The target was dUTP diphosphatase from Megasphaera: MIYKIGFHKLREDVELPQIQTEGSAGADLVVPDDTYIPPFHSVGHGTLVPLGFSLDIPKGMQVHIMLRSSVGLNTPLRLSNGVGLIDSDYKGEICLLLDNLSKNTVFIKSGTRMAQMVPFCSAKWEFSSIVPHSREKRDKIPIQKRTGGFGSTNRKRSDNE

The starting design was a minibinder of 89 residues: MEKVDLSKYEKQPLGELSSSRDPNYDLYAFQDDEAKVVRVALQDKETGEAVVLEAPLDQGFKVRYDPKTFTITLIAQDGSKTVFSKPLE

A model of the two together, with the target as the first chain:
Amino acid sequence: MIYKIGFHKLREDVELPQIQTEGSAGADLVVPDDTYIPPFHSVGHGTLVPLGFSLDIPKGMQVHIMLRSSVGLNTPLRLSNGVGLIDSDYKGEICLLLDNLSKNTVFIKSGTRMAQMVPFCSAKWEFSSIVPHSREKRDKIPIQKRTGGFGSTNRKRSDNE
Amino acid sequence: MEKVDLSKYEKQPLGELSSSRDPNYDLYAFQDDEAKVVRVALQDKETGEAVVLEAPLDQGFKVRYDPKTFTITLIAQDGSKTVFSKPLE
Repeated sequence: MIYKIGFHKLREDVELPQIQTEGSAGADLVVPDDTYIPPFHSVGHGTLVPLGFSLDIPKGMQVHIMLRSSVGLNTPLRLSNGVGLIDSDYKGEICLLLDNLSKNTVFIKSGTRMAQMVPFCSAKWEFSSIVPHSREKRDKIPIQKRTGGFGSTNRKRSDNE
Repeated sequence: MEKVDLSKYEKQPLGELSSSRDPNYDLYAFQDDEAKVVRVALQDKETGEAVVLEAPLDQGFKVRYDPKTFTITLIAQDGSKTVFSKPLE
């Protein structure tokens, strides 16, 4: 059975991620712009790099974003979150969150294959038991839906324009 | 544009523009730790004159160059833009 993942361009110059070989588990992700990543010690957090597309991921599936091994071997760049987990209800732009471990700004040439996306089936699961610490009353834990990507909720949408 | 001392700068590829675009310009970059900026210079190859744009060293940025309009844009992660356009026509 072949699962299908929708691909939505957010820019005209962004192409469908390519699966390199028949044995490949994922598709290569490119950075669409010439991009400069400042040192982590200058910024204090990862640098968000938009890839110019979003995904339509079916219920029961998830996508992992992983840095390519060659990038980890040959550059000081790391994914801030280790592995990006994209849930089926995330509809935002796919981004890389990159730490630059060096002291110098790193340049990423547009079209560089930096990462890969790998789809996975998601298990349905729940905790099998609740063991309350000693108290007289238990409240139900509110269910919260995840709505954001990196940093979830209200990241830099406002502008002084 | 004017003559600029680029001795501290490193030449950068101008994206994929060098393969099929007008090669009249070179792109250079320099990280200035004391000023806490990255300076991006677009140099006219014939005259040696350049325009220098700055991006703060506290966030990532993108560089876009449109040779048809002679426009270079630095787009910071927060969406702010620094633009230079040479007058046309």

The site on the target included an acidic loop (D33, D34) leading into a strand (T35, Y36), with R11 and D13 nearby. It also took in P38, P39, S42, V43, T47, L48 and much of the stretch from K103 to S110. All structures and changes in binding described here were computed, and none was checked by experiment. The starting design, which served as the first lead, had no reliable placement on the target.

G15→H + L57→K + Q59→N, all in binder loops, was predicted to destabilize the complex. The variant gave up a flexible glycine and exchanged a hydrophobic side chain for a charged one, but with neither design reliably placed, no contact explained the result.

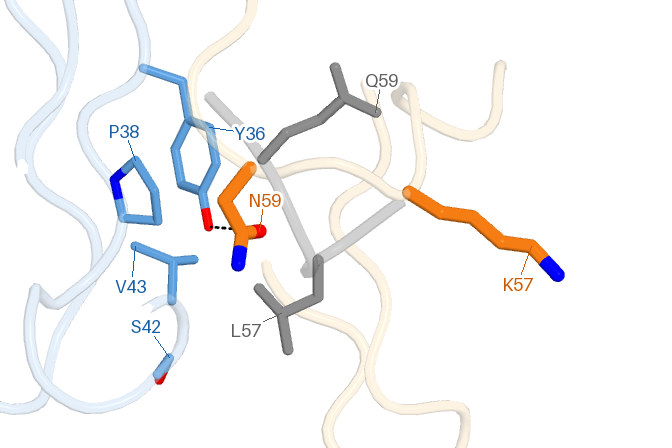
L57→K and Q59→N near target Y36, P38, S42 and V43, with the old binder overlaid on the new pose (old side chains gray, new orange, target blue). Throughout, dashed lines are the polar contacts of just the one model drawn; the discussion ignores those that don't recur across predictions.

E16→R + L57→F also made the modelled interface deteriorate. It reversed a charge in the binder's first strand and enlarged a loop residue, and the binding position remained uncertain.

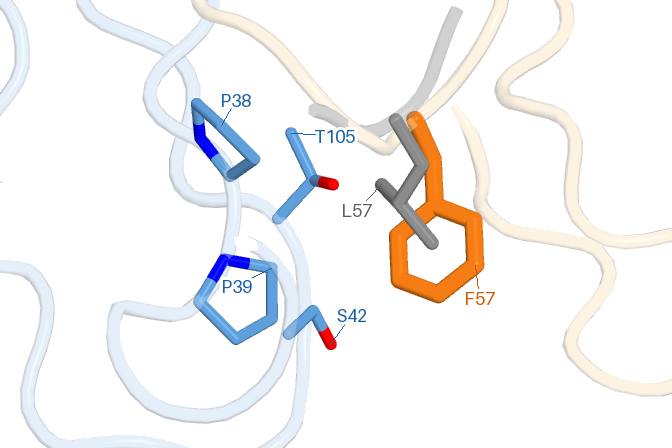
L57→F beside target P38, P39, S42 and T105.

R64→E + Q77→V was predicted to destabilize the complex. The binder's fifth strand became more acidic and a loop lost a polar amide, again without dependable contacts to interpret.

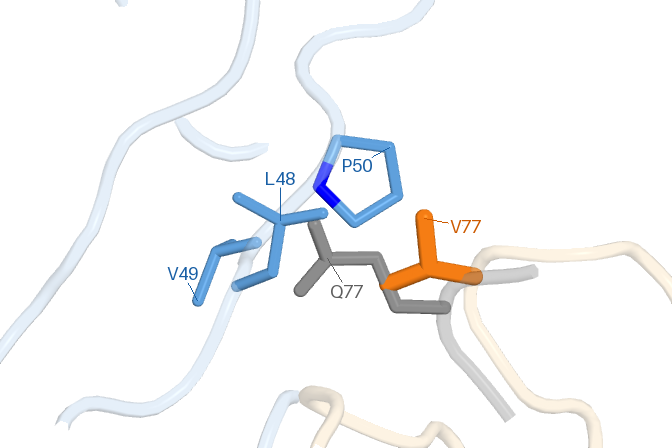
Q77→V near target L48, V49 and P50, with the old binder overlaid on the new pose.

With E16→Y + V63→Y + Q77→T, the modelled interface deteriorated. Tyrosines in the first and fifth strands, together with a shorter loop side chain, did not settle the binder onto the target.

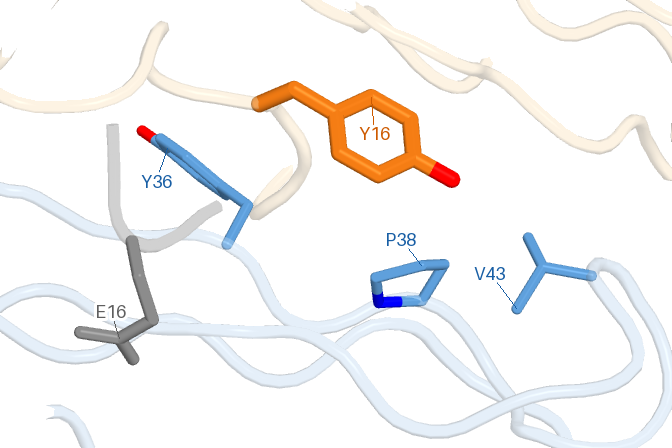
E16→Y near target Y36, P38 and V43, with the old binder overlaid on the new pose.

Q59→D + Q77→M left predicted stability essentially unchanged. Making one loop glutamine acidic and another hydrophobic produced no clear binding mode, so the starting design remained the current lead.

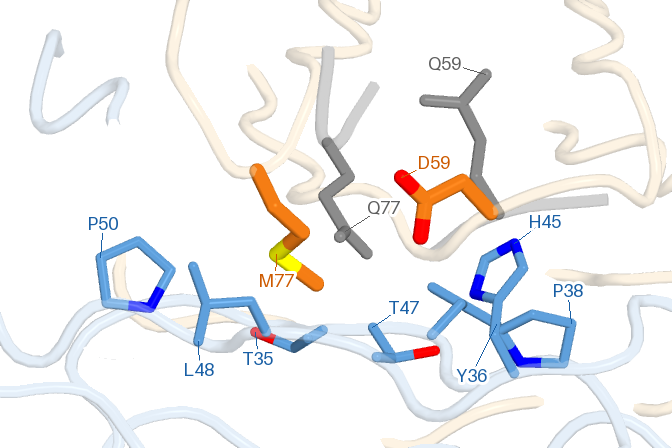
Q77→M and Q59→D with target residues including Y36, P38, T47 and L48.

L14→I + L17→H + P87→D was predicted to stabilize the complex and became the current lead. The binder now had a credible position, in which its loop residue I14 grazed target F107, while H17 in the first strand and D87 near the C-terminus made no consistent contact. So little contact could not explain the gain, and no single mutation could be credited.

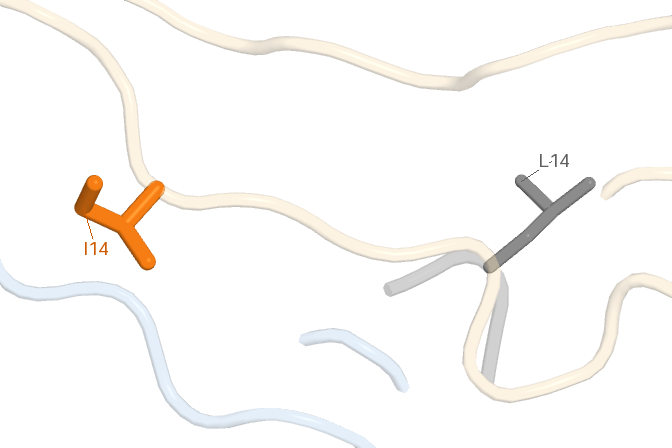
L14→I, with the old binder overlaid on the new pose and no target residue close enough to draw.

A29→K + Q59→F + K62→F made the modelled interface deteriorate sharply. In the current lead, A29 in the second strand rested against target Y36, loop residue Q59 brushed target P38 and V43, and K62 in the fifth strand formed a salt bridge with target D33. The variant had no dependable placement. A long, charged lysine may have crowded the target's tyrosine, and phenylalanine could not replace the salt bridge.

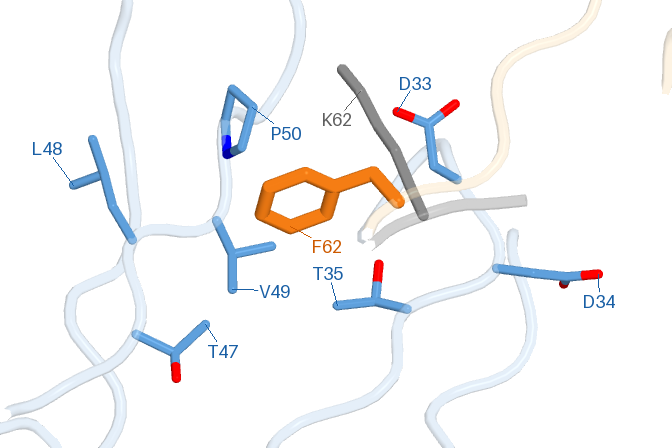
K62→F with target residues including D33, D34, T35 and P50.

Q31→T + V63→N + R64→E was predicted to destabilize the complex greatly, and the binding mode was lost. Binder Q31, in the second strand, had hydrogen-bonded to target T105 and the backbone of target K103, which a shorter threonine might not reach. In the fifth strand, V63 had lain against target Y36, and R64 had formed a salt bridge with target D33. Glutamate would probably repel that aspartate, even if it relieved the like-charge encounter with target R11.

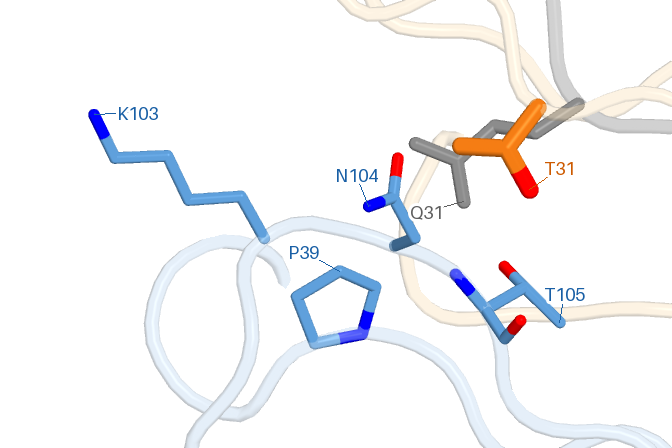
Q31→T near target P39, K103, N104 and T105, with the variant overlaid on the earlier pose.

With Q12→S + Q43→V, the modelled interface improved greatly, and both mutations were carried into the current lead. Neither binder position, 12 in a loop or 43 in the third strand, consistently touched the target before or after. The new contacts appeared elsewhere, as binder P13, I14 and H17 settled against target N104, T105 and F107, respectively. Valine suits β-strands, so one possibility is that the mutations adjusted the binder's own structure and presented this segment better.

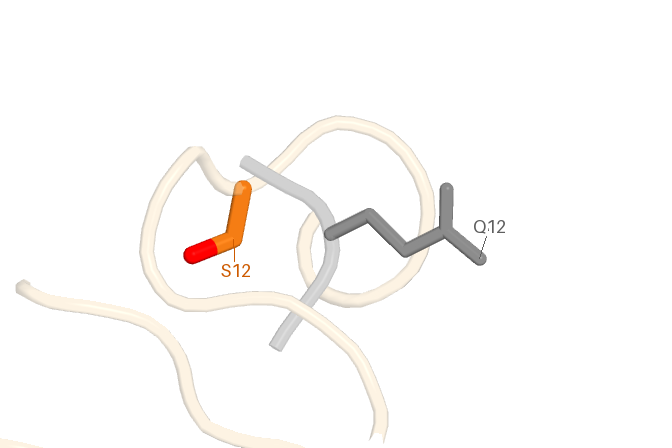
Q12→S, with no target residue close enough to draw.

S20→A + L27→Y + D58→M was predicted to destabilize the complex severely, leaving the binder's position unresolved. Its loop residue S20 had hydrogen-bonded to target D34 through both backbone and side chain, and alanine lacks the hydroxyl needed for the latter. Binder L27, in the second strand, had fitted against target D34 and F107, where tyrosine may have been too bulky. Binder D58 had only skimmed target V43.

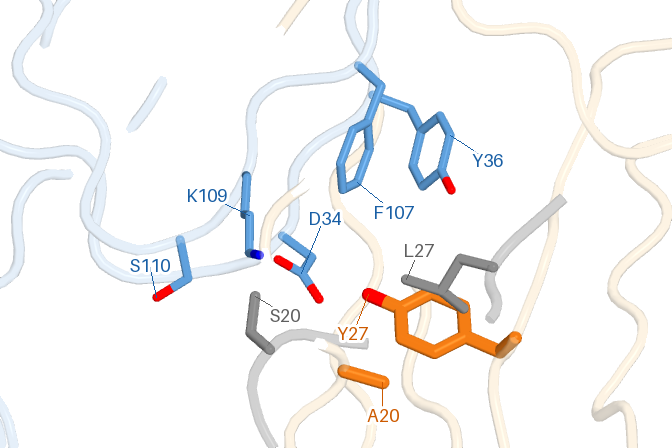
L27→Y and S20→A near target D34, Y36 and F107, with the variant overlaid on the earlier pose.

I14→F + L27→M caused a large deterioration of the modelled interface. Binder I14 had nestled against target Y36 and T105, whereas F14 met a different patch: target T75, L77, V106, I108, T112 and M114. Binder M27 made only glancing contact with target D34 and Y36, and S20 lost its hydrogen bonds to target D34. The new hydrophobic contacts apparently did not make up for disturbing the earlier arrangement.

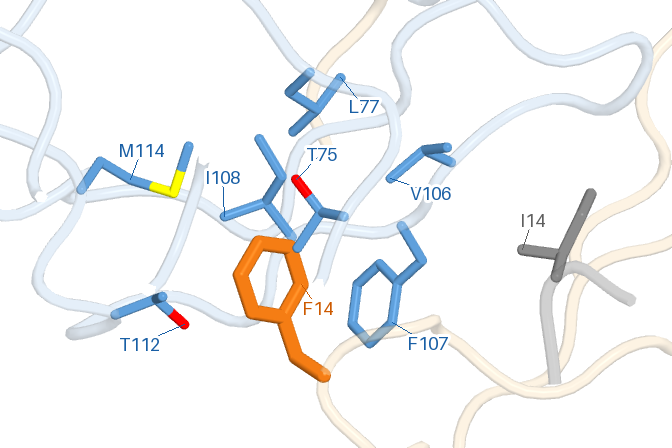
I14→F among target residues including L77, V106, I108 and M114, with the old binder overlaid on the new pose.

S18→D + K62→R + V63→N was predicted to destabilize the complex. Binder R62 kept the salt bridge with target D33 and also reached target T35 and P50, while N63 retained a backbone hydrogen bond with target D34 and contact with target Y36. In the first strand, however, D18 lost serine's faint contact with target K109, and H17 left target F107. Binder S20 also stopped hydrogen-bonding to target D34. These losses seem to have outweighed new salt bridges from binder E16 to target K109 and from binder R21 to target D34.

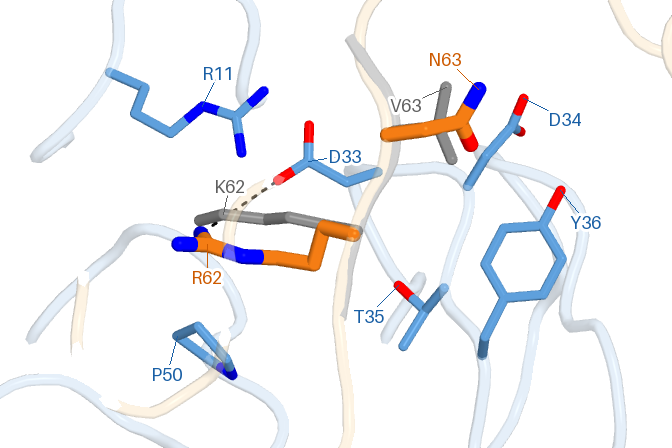
K62→R and V63→N beside target R11, D33, D34, T35, Y36 and P50.

With H17→W + S19→F, the modelled interface deteriorated steeply. Binder H17 had leaned on target F107, and S19, in the adjoining loop, had lightly touched target D34. The variant could not be placed reliably, perhaps because the larger rings did not fit this part of the site.

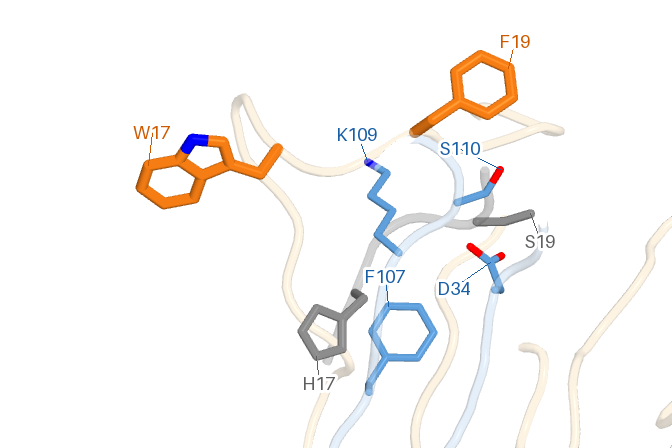
H17→W and S19→F near target D34, F107, K109 and S110, with the variant overlaid on the earlier pose.

S20→N + K62→Q + R64→E was predicted to destabilize the complex strongly, and no clear binding mode survived. The binder lost both positive partners of target D33, gained a negative charge there, and gave up the serine that had bonded to target D34. Poorer complementarity with the acidic loop was a likely cause, although the mutations' separate effects were unknown.

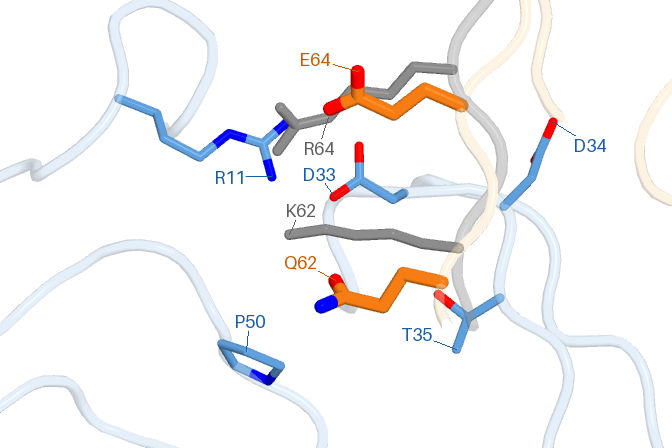
K62→Q and R64→E near target R11, D33 and D34, with the variant overlaid on the earlier pose.

R21→L + D58→P + R64→K made the modelled interface deteriorate greatly and left the placement uncertain. Binder loop residue R21 had formed a salt bridge with target D13, which leucine cannot do, and proline may have distorted the binder loop near target V43. Lysine preserved the charge that had faced target D33, though not arginine's reach or hydrogen-bonding geometry.

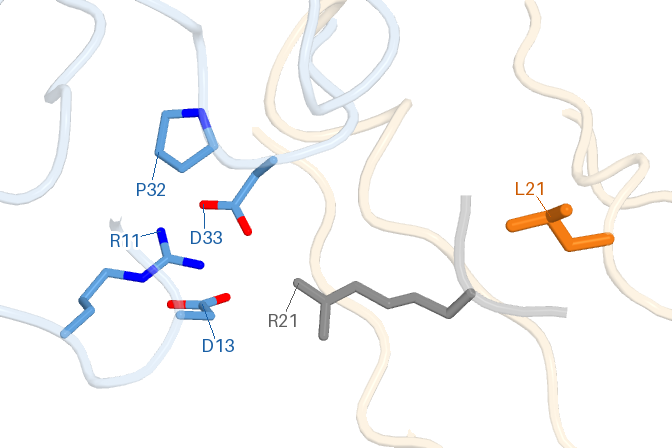
R21→L near target R11, D13, P32 and D33, with the variant overlaid on the earlier pose.

The best design overall carried Q12→S + L14→I + L17→H + Q43→V + P87→D. It had a well-defined modelled interface and was predicted to form a far more stable complex than the starting design.

Its sequence was: MEKVDLSKYEKSPIGEHSSSRDPNYDLYAFQDDEAKVVRVALVDKETGEAVVLEAPLDQGFKVRYDPKTFTITLIAQDGSKTVFSKDLE

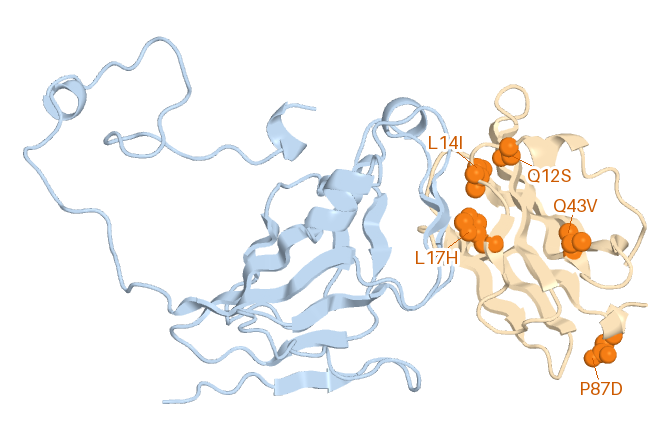
The whole final complex, with the target pale blue, the binder pale orange and side chains that differ from the start as orange spheres.

The predictions favored a binder that paired a strand with the target, using the backbones of F61 and V63 to hydrogen-bond to target Y36 and D34. Nonpolar binder side chains (I14, a small A29, V40, F61 and V63) surrounded target Y36, while the medium-sized H17 and L27 covered target F107. Further contacts joined binder P13, V38, L57 and Q77 to target N104, T105, S42 and L48, respectively. Away from the contact surface, the binder pair S12 and V43 was preferred to the original glutamines.

The favored polar groups on the binder were positive side chains at 62 and 64 for target D33, arginine at 21 for target D13, a small hydroxyl at 20 for target D34, and a long amide at 31 for target K103 and T105. Because mutations always came in groups, these individual preferences remain inferences. Taken together, the predictions argued against bulkier residues at binder positions 14, 17, 19, 27 and 29, against removing or reversing the positive charges facing the target's aspartates, and against gaining new contacts at the expense of the hydrogen bonds to target D34.